Engineer: The target is peroxiredoxin 1 from Nephromycida: MSSSYTSEVFVSKEAPNFECEAFMPNGEFETVKLSDYKDKKWVLLFFYPFNFTFVCPSEIIAFSDSMEEFEKRGVQILGCSVDSKFAHRTWTRLPTSEGGIGQIKYPLLADVNKTIAKQFGVLHTDGMALRGTFIIDKNGVVQTSSINNAPIGRSVDETLRIVDACQHFEKYGEVCPMNWRKGKRAMNPTPEGVASYLLNKKVTSENGTENTVQN

The starting minibinder is: GEELREYFSEEEIEEAKEYAKMFRELGEKFFYQARQLLEAFKNKKKYKEEYEEDDDGEEEDFDDKKDFKAIRKYYLKFMKEALKEMLEVILRR

Predicted starting complex, target first:
Amino acid sequence: MSSSYTSEVFVSKEAPNFECEAFMPNGEFETVKLSDYKDKKWVLLFFYPFNFTFVCPSEIIAFSDSMEEFEKRGVQILGCSVDSKFAHRTWTRLPTSEGGIGQIKYPLLADVNKTIAKQFGVLHTDGMALRGTFIIDKNGVVQTSSINNAPIGRSVDETLRIVDACQHFEKYGEVCPMNWRKGKRAMNPTPEGVASYLLNKKVTSENGTENTVQN
Amino acid sequence: GEELREYFSEEEIEEAKEYAKMFRELGEKFFYQARQLLEAFKNKKKYKEEYEEDDDGEEEDFDDKKDFKAIRKYYLKFMKEALKEMLEVILRR
């Protein structure tokens, strides 16, 4: 029997706070507190198993390459593994042609004591993090979470889609229905709003029109 | 101990100790990754025997030593980089 522990994360509730050493984009080591982002930025916190793997580089690099899209949305990316800050620095010092990750545009958190992975319910019994992804709003509230097993890489596009949906609901009070993307119709959470959405969805689907504002 | 502090800051000594731990962990990660590759290789061979029953993929099986050598070479690159970084700390003066 594995030892048991309970995640402190509950979607729709405030994320547990943490304070963690990190390797920063400017090449320095700093302490990062999750609470420092409250009232300032949304947070995308994602976990990966450990440095120096074949799968993790693609995700870490892809999130870094998309940093401008997250910045436009007011989102701070934080990457987290159980590796030390020195391991993070070493991994960034080698170019991708040598198996490193190169310069990364967001902090890499050093969860050496595995406390954060436990808090967020992603610490595997092998002592490494699963591929958890958590979107936390400006109130520090966890809006979404997903956890992939180690062999299953994540999608930057899906992450951006979910951020857009969360922010749309925050701004307009509208529910974002299935396959929603920014620019499409959302749904007022009333019987009339649902009926109106379903009627226009049927018309749009039959016409095959993707560019109408009616989702 | 105390003699080293006359030549290195507390931060430099602590950083060097962290690199020593990292060398041990890199070795453990190497063996972990090698086991994962072995399991993937076994699963690929078992799947081909169960469903295809031909040998066109068996030539890839003859390259397993190459794949393990590649993993070893990969982790040696990080060990060399980490050693270089540790020596820069030690020799900074």
């Amino acid at each position: 029997m594995s030892s048991s522990y309970t995640s402190e994360v509950f979607v729709s509730k405030e994320a547990p706070n943490f304070e963690c050493e990190a390797f920063m984009p400017n090449g320095e080591f700093e302490t990062v507190k999750l609470s420092d982002y409250k009232d300032k930025k949304w947070v995308l916190l994602f976990f990966y198993p450990f440095n120096f793997t074949f799968v993790c580089p693609s995700e870490i690099i892809a999130f870094s390459d998309s940093m401008e899209e997250f910045e436009k949305r007011g989102v701070q990316i934080l990457g987290c593994s159980v590796d030390s800050k020195f391991a993070h620095r070493t991994w960034t010092r080698l170019p991708t042609s040598e198996g490193g990750i190169g310069q990364i545009k967001y902090p890499l958190l050093a969860d050496v004591n595995k406390t954060i992975a436990k808090q967020f319910g992603v610490l595997h019994t092998d002592g490494m993090a699963l591929r958890g992804t958590f979107i936390i709003d400006k109130n520090g509230v966890v809006q979404t979470s997903s956890i992939n097993n180690a062999p299953i890489g994540r999608s930057v596009d899906e992450t951006l889609r979910i951020v857009d949906a969360c922010q749309h609901f925050e701004k307009y009070g509208e529910v974002c229905p299935m396959n929603w993307r920014k620019g499409k119709r959302a749904m007022n959470p009333t019987p009339e709003g649902v009926a109106s959405y379903l009627l226009n969805k049927k018309v749009t689907s039959e016409n095959g029109t993707e560019n109408t504002v009616q989702n | 101990g105390e003699e080293l502090r006359e030549y290195f800051s507390e931060e430099e000594i602590e950083e060097a100790k962290e690199y020593a731990k990292m060398f041990r962990e890199l070795g453990e990660k190497f063996f972990y990754q090698a086991r994962q590759l072995l399991e993937a290789f076994k699963n690929k061979k078992k799947y081909k025997e169960e469903y295809e029953e031909d040998d066109d993929g068996e030539e890839e099986d003859f390259d397993d030593k190459k794949d393990f050598k590649a993993i070893r070479k990969y982790y040696l690159k990080f060990m060399k980089e980490a050693l270089k970084e540790m020596l820069e700390v030690i020799l900074r003066r």

Analyst: All structures and binding effects here are computed rather than measured, and may be mistaken.

Engineer: The first mutant puts lysine in place of the binder's Tyr74 and serine in place of Ala82. The tyrosine packs on the target's Phe52, Phe54 and Gly99 and hydrogen-bonds to its backbone; the alanine grazes its Thr90. Does this hurt or help?

Analyst: It hurts predicted binding, so the starting design remains the parent. No reliable pose emerges. Lysine probably substitutes poorly for a ring among aromatics, though the serine may share the blame.

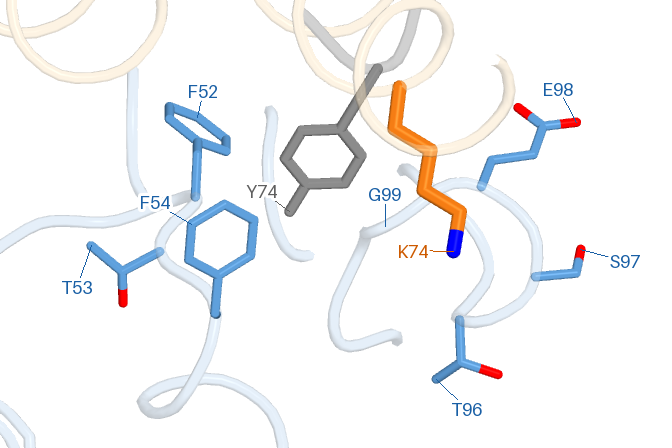
Lysine replacing Tyr74 near the target's Phe52, Phe54 and Gly99, with the old side chain gray, the new orange and target residues blue. Only one of the repeated predictions is pictured each time, with dashes for its possible hydrogen bonds; the description keeps to bonds found in a majority of the models.

Engineer: Does binding suffer with valine in place of Met22, glutamine in place of Glu81 and aspartate in place of Glu85? Met22 touches the target's Ala87; both glutamates meet its Thr90 and Arg93.

Analyst: No, predicted binding improves, and this becomes the parent. Val22 touches the target's Phe52, Phe86, Ala87 and Thr90, while the other two preserve their contacts. A compact branched group may fit better, but its contribution isn't isolated.

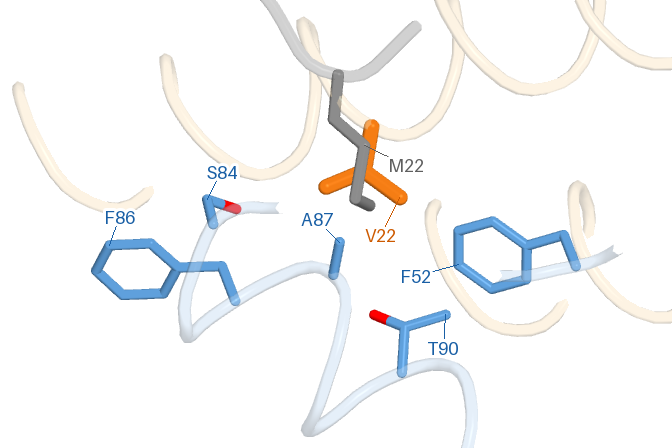
Valine replacing Met22 beside the target's Phe52, Phe86, Ala87 and Thr90.

Engineer: Would leucine in place of Phe78, with glutamate in place of Ala82, be preferred? Phe78, on the second helix, nestles against the target's Phe52, Trp91, Leu94 and Gly99; Ala82 skims its Thr90.

Analyst: No, the parent is predicted to bind far better. The mutant cannot be placed confidently. Leucine may underfill that hydrophobic pocket, or glutamate may crowd the alanine's space.

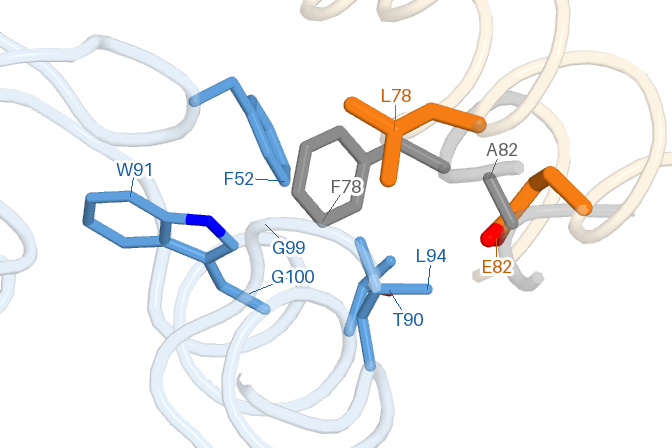
Leucine at 78 and glutamate at 82 near the target's Phe52, Thr90 and Trp91.

Engineer: Is it favourable to put arginine in place of Lys29 and asparagine in place of both Gln33 and Lys77? On the target, Lys29 contacts Phe50, Asn51 and Asp83, Gln33 touches Phe54, and Lys77 pairs with Glu98.

Analyst: Favourable, by prediction, and all three carry forward. Arg29 retains the Phe50 packing and Asp83 salt bridge. Asn33 and Asn77 hydrogen-bond to the target's backbone at Phe52 and Glu98 respectively, suggesting that short amides suit these loops.

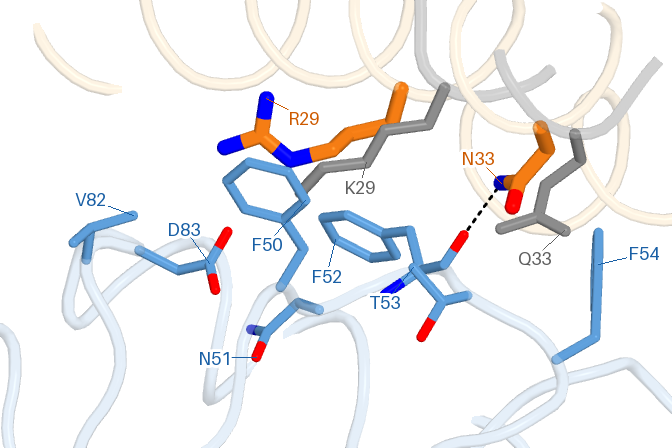
Arginine at 29 and asparagine at 33 beside the target's Phe50, Phe52, Phe54 and Asp83.

Engineer: Is the binder stronger or weaker with arginine in place of Glu25 and histidine in place of Arg29? Glu25 lies near the target's like-charged Asp83, which Arg29 pairs with while resting on Phe50.

Analyst: Much weaker in the model. His29 keeps Phe50 and bonds to the target's Asn51 backbone, but loses the salt bridge, and Arg25 only brushes Val82 and Asp83. The binder's Asn33 also loses its backbone bond. Together these losses may explain it.

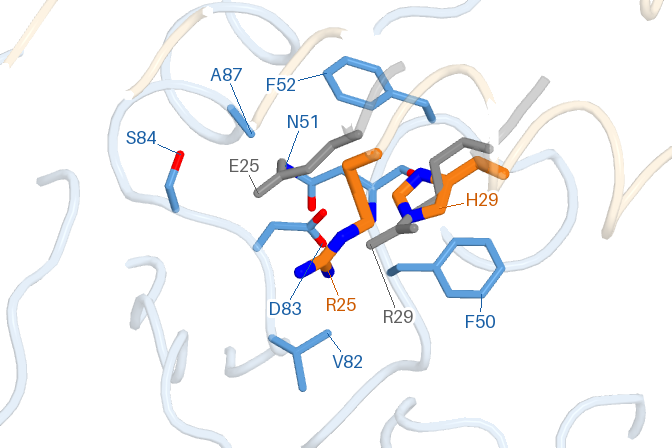
Arginine at 25 and histidine at 29 near the target's Phe50, Asn51 and Asp83.

Engineer: Does isoleucine in place of Arg29, with leucine in place of Ile71, hurt or help? Arg29 holds the target's Phe50 and Asp83; Ile71 hardly reaches its Phe54.

Analyst: Neither, by prediction, so the parent stays. Ile29 packs on the target's Phe50, Phe52 and Thr53, and Leu71 on Phe54. Added packing may offset losing the salt bridge and the binder's Tyr75 contacts with Phe52.

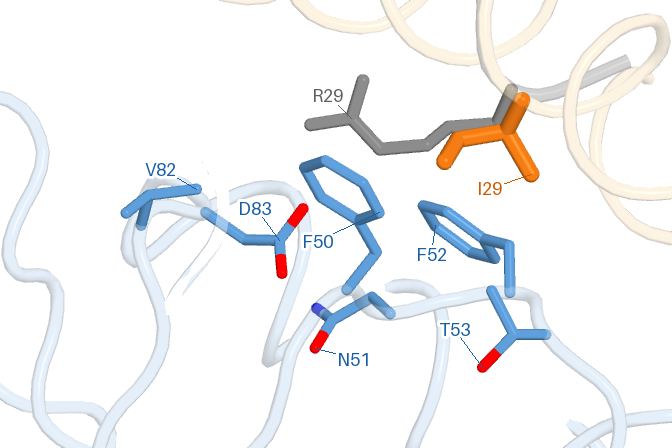
Isoleucine replacing Arg29 beside the target's Phe50, Phe52 and Thr53.

Engineer: Do alanine in place of Glu12 and tyrosine in place of Glu14 impair binding? Neither glutamate, on the first helix, touches the target consistently.

Analyst: No, computed binding improves, making this the parent. Ala12 stays clear, while Tyr14 packs on the target's Phe86. That aromatic contact is the likeliest reason, though removing two charges may matter.

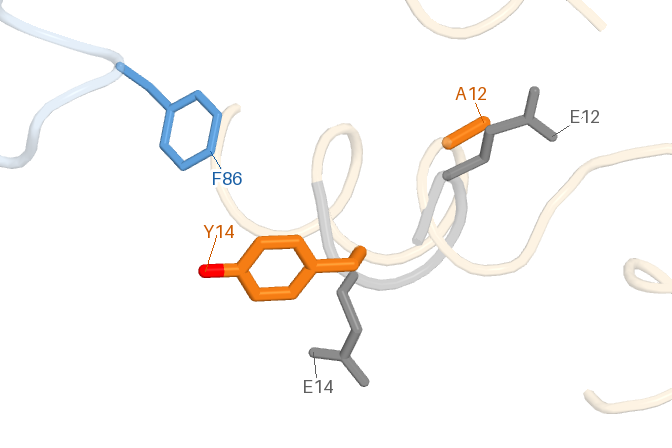
Alanine at 12 and tyrosine at 14, with the target's Phe86.

Engineer: Would isoleucine in place of Glu18 and phenylalanine in place of Tyr19 be preferred? Both old residues lean on the target's Phe86, and Tyr19 hydrogen-bonds to its Arg89.

Analyst: No, the parent is expected to bind better. Ile18 still meets Phe86, but Phe19 has no lasting contact, and the binder's Tyr14 and Glu15 leave Phe86. The tyrosine hydroxyl may anchor this stretch.

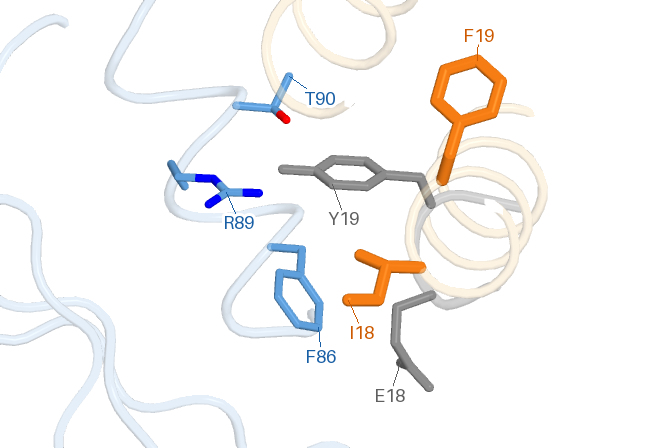
Isoleucine at 18 and phenylalanine at 19 near the target's Phe86 and Arg89.

Engineer: Is arginine in place of Asp85, with threonine in place of Glu88, favourable? Both acids form salt bridges with the target's Arg93, and Asp85 hydrogen-bonds to its Thr90.

Analyst: It is predicted to be highly unfavourable, with no dependable pose. Removing both acids and setting a positive charge opposite Arg93 probably turns attraction into repulsion.

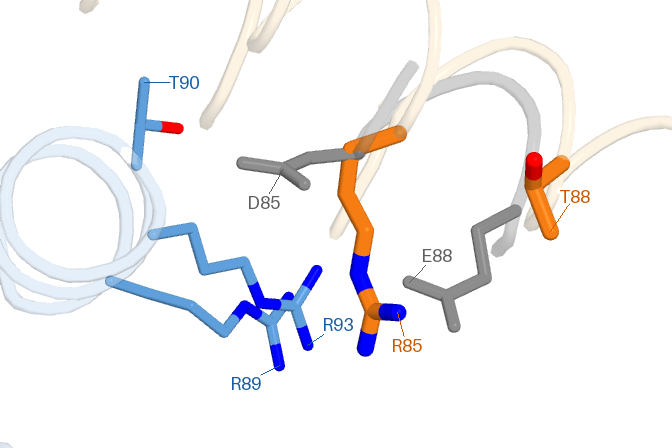
Arginine at 85 and threonine at 88, overlaid on the parent's pose near the target's Thr90 and Arg93.

Engineer: Stronger or weaker with tryptophan in place of Gln81 and aspartate in place of Glu88? Gln81 lies against the target's Thr90, Arg93 and Leu94; Glu88 pairs with Arg93.

Analyst: Far weaker, as modelled. Asp88 keeps the salt bridge. Trp81 leaves Thr90 and reaches the target's Pro95 and Glu98, while the binder's Phe78 loses the target's Trp91. The bulky ring may disturb neighbouring packing.

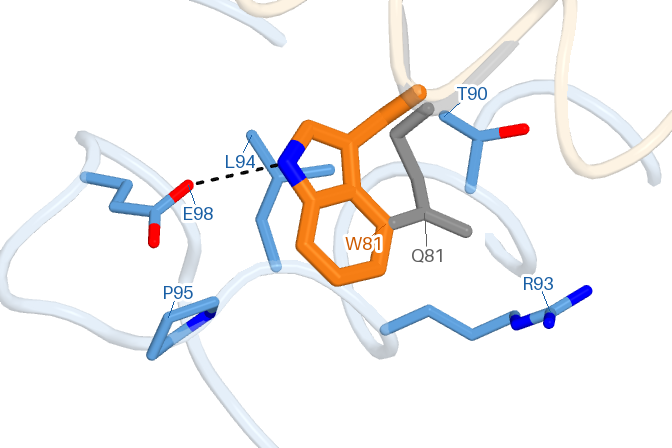
Tryptophan replacing Gln81 near the target's Arg93, Leu94, Pro95 and Glu98.

Engineer: Does aspartate in place of both Glu15 and Asn77 hurt or help? On the target, Glu15 touches Phe86 and pairs with Arg89; Asn77 bonds to Glu98's backbone.

Analyst: It hurts predicted binding badly. Asp15 keeps Phe86 but loses the salt bridge, perhaps being too short. Asp77 trades its hydrogen bond for likely repulsion from Glu98.

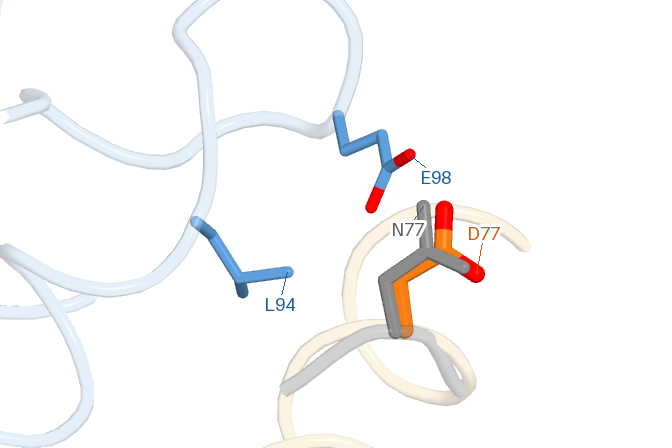
Aspartate replacing Asn77 near the target's Leu94 and Glu98.

Engineer: Do proline in place of Glu15 and glutamate in place of Arg29 impair binding? The old residues pair with the target's Arg89 and Asp83 and touch its Phe86 and Phe50, respectively.

Analyst: Yes, severely, in the prediction. Both keep their packing, but the salt bridges go. Since isoleucine appears tolerable at 29, facing Asp83 with an acid is probably worse than merely losing that pairing. Proline may also distort the helix.

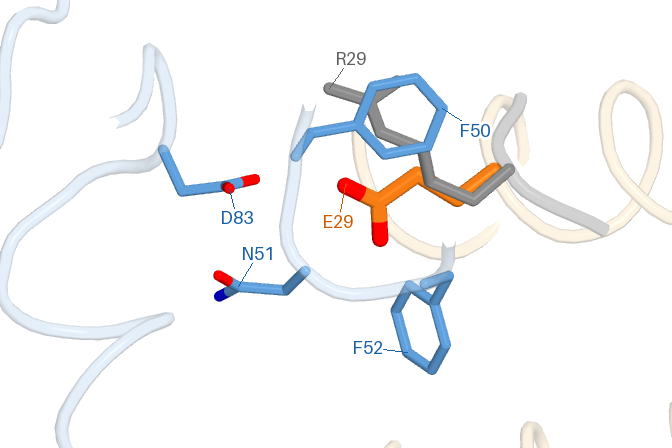
Glutamate replacing Arg29 near the target's Phe50, Phe52 and Asp83.

Engineer: Would glutamine in place of Leu26 and valine in place of Ala82 be preferred? Leu26 rests on the target's Phe52; Ala82 just reaches its Thr90.

Analyst: No, computed binding strongly favours the parent, and the mutant's placement is uncertain. A polar amide may suit Phe52 poorly. However, all three mutants replacing Ala82 lack a reliable pose, so that site may have little room.

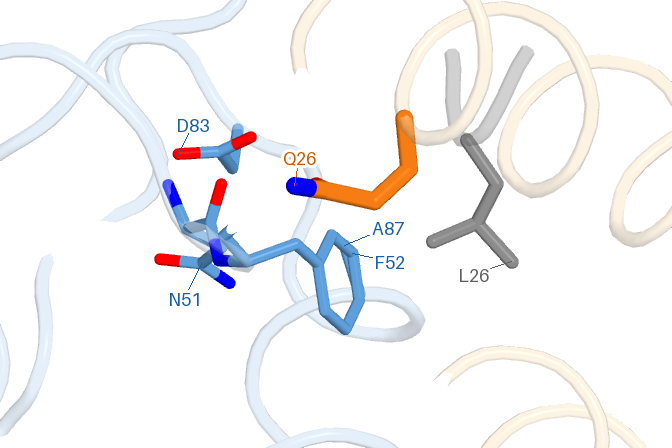
Glutamine replacing Leu26, overlaid on the parent's pose near the target's Phe52 and Ala87.

Engineer: Are lysine in place of Tyr19, valine in place of Phe78 and asparagine in place of Asp85 favourable? On the target, Tyr19 meets Phe86 and Arg89, Phe78 fills the Trp91 pocket, and Asp85 engages Thr90 and Arg93.

Analyst: Very unfavourable, by prediction. Lys19 brings positive charge near Arg89, and Val78 retains only the target's Phe52. Asn85 hydrogen-bonds to Thr90 and Arg93, so repulsion and lost packing are likelier causes.

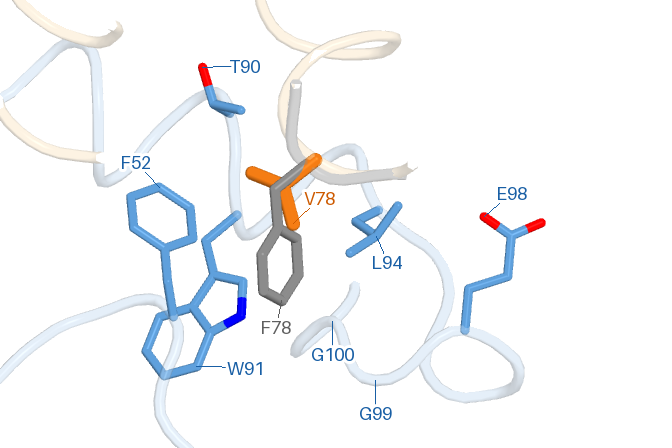
Valine replacing Phe78 near the target's Phe52, Trp91 and Leu94.

Engineer: Stronger or weaker with aspartate in place of Asn33, phenylalanine in place of Ile71 and isoleucine in place of Gln81? On the target, Asn33 bonds to Phe52's backbone, Ile71 touches Phe54, and Gln81 meets Thr90, Arg93 and Leu94.

Analyst: Much weaker, as computed. Phe71 and Ile81 keep the same partners, but Asp33 cannot donate the backbone bond, and the binder's Asn77 loses the target's Glu98. Those losses may contribute, though they don't clearly explain so large a drop.

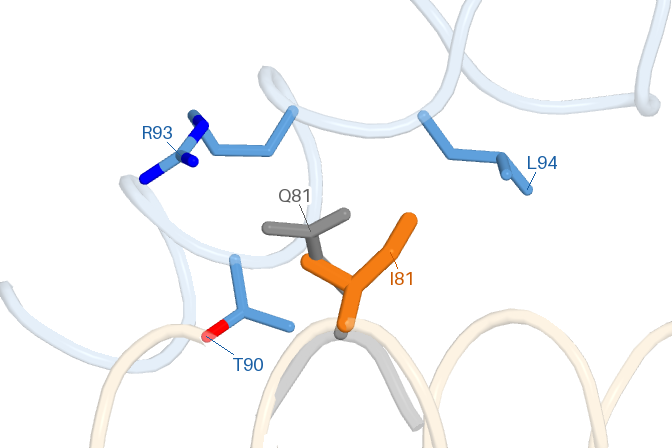
Isoleucine replacing Gln81 beside the target's Thr90, Arg93 and Leu94.

Engineer: Does threonine in place of Glu25, with asparagine in place of Asp85, hurt or help? Glu25 sits near the target's Asp83; Asp85 bonds to its Thr90 and pairs with Arg93.

Analyst: It helps predicted binding, and both mutations stay. Thr25 and the binder's Arg29 now pack on the target's Phe52, and a likely repulsion from Asp83 disappears. Asn85 hydrogen-bonds to Thr90 and Arg93, suggesting that charge is optional there while the binder's Glu88 supplies a salt bridge.

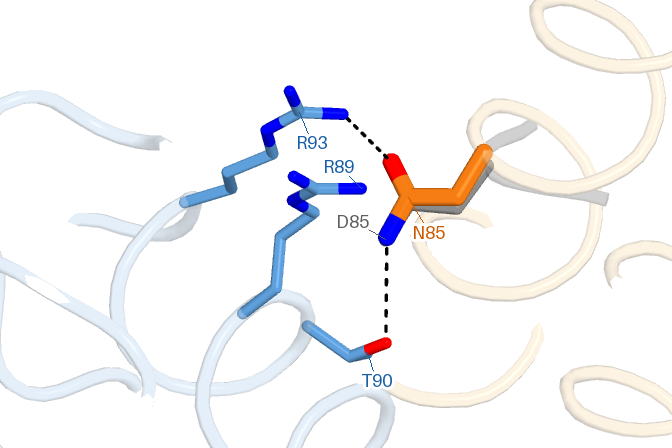
Asparagine replacing Asp85 beside the target's Thr90 and Arg93.

Engineer: Which design is best overall?

Analyst: That last mutant, which has a confidently modelled interface and is predicted to bind far better than the start: GEELREYFSEEAIYEAKEYAKVFRTLGERFFYNARQLLEAFKNKKKYKEEYEEDDDGEEEDFDDKKDFKAIRKYYLNFMKQALKNMLEVILRR

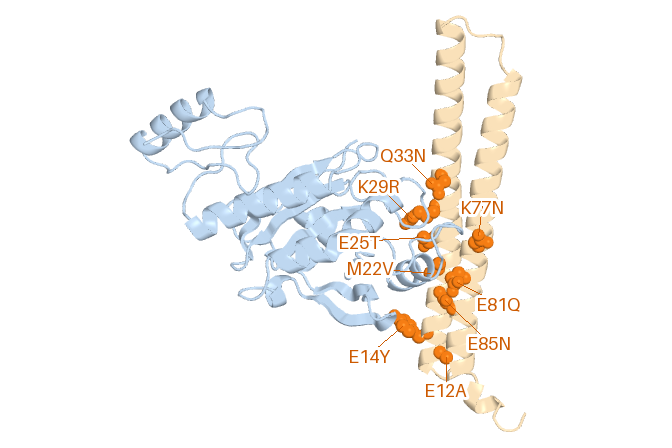
The final complex, target pale blue and binder pale orange, with side chains differing from the start as orange spheres.

Engineer: What does this target want from a binder?

Analyst: The predictions favour covering its aromatic residues, though combined mutations leave individual credit uncertain. The binder's Tyr14, Tyr19 and Val22 surround the target's Phe86. Binder residues Thr25, Leu26, Tyr32, Tyr74 and Tyr75 cover the target's Phe50 to Phe54 loop, and the binder's large Phe78 ring reaches Trp91.

For polar contacts, they favour binder asparagines at 33 and 77 against target backbone, and Tyr19's hydroxyl toward the target's Arg89. Gln81, Asn85 and Glu88 suit the target's Arg93, while Arg29 suits its Asp83, with hydrophobic packing a possible alternative.

They disfavour binder acids facing the target's Asp83 or Glu98, and positive charges facing its Arg89 or Arg93. On the binder, they also argue against shrinking Phe78, losing Tyr74's ring, or enlarging Gln81 or Ala82.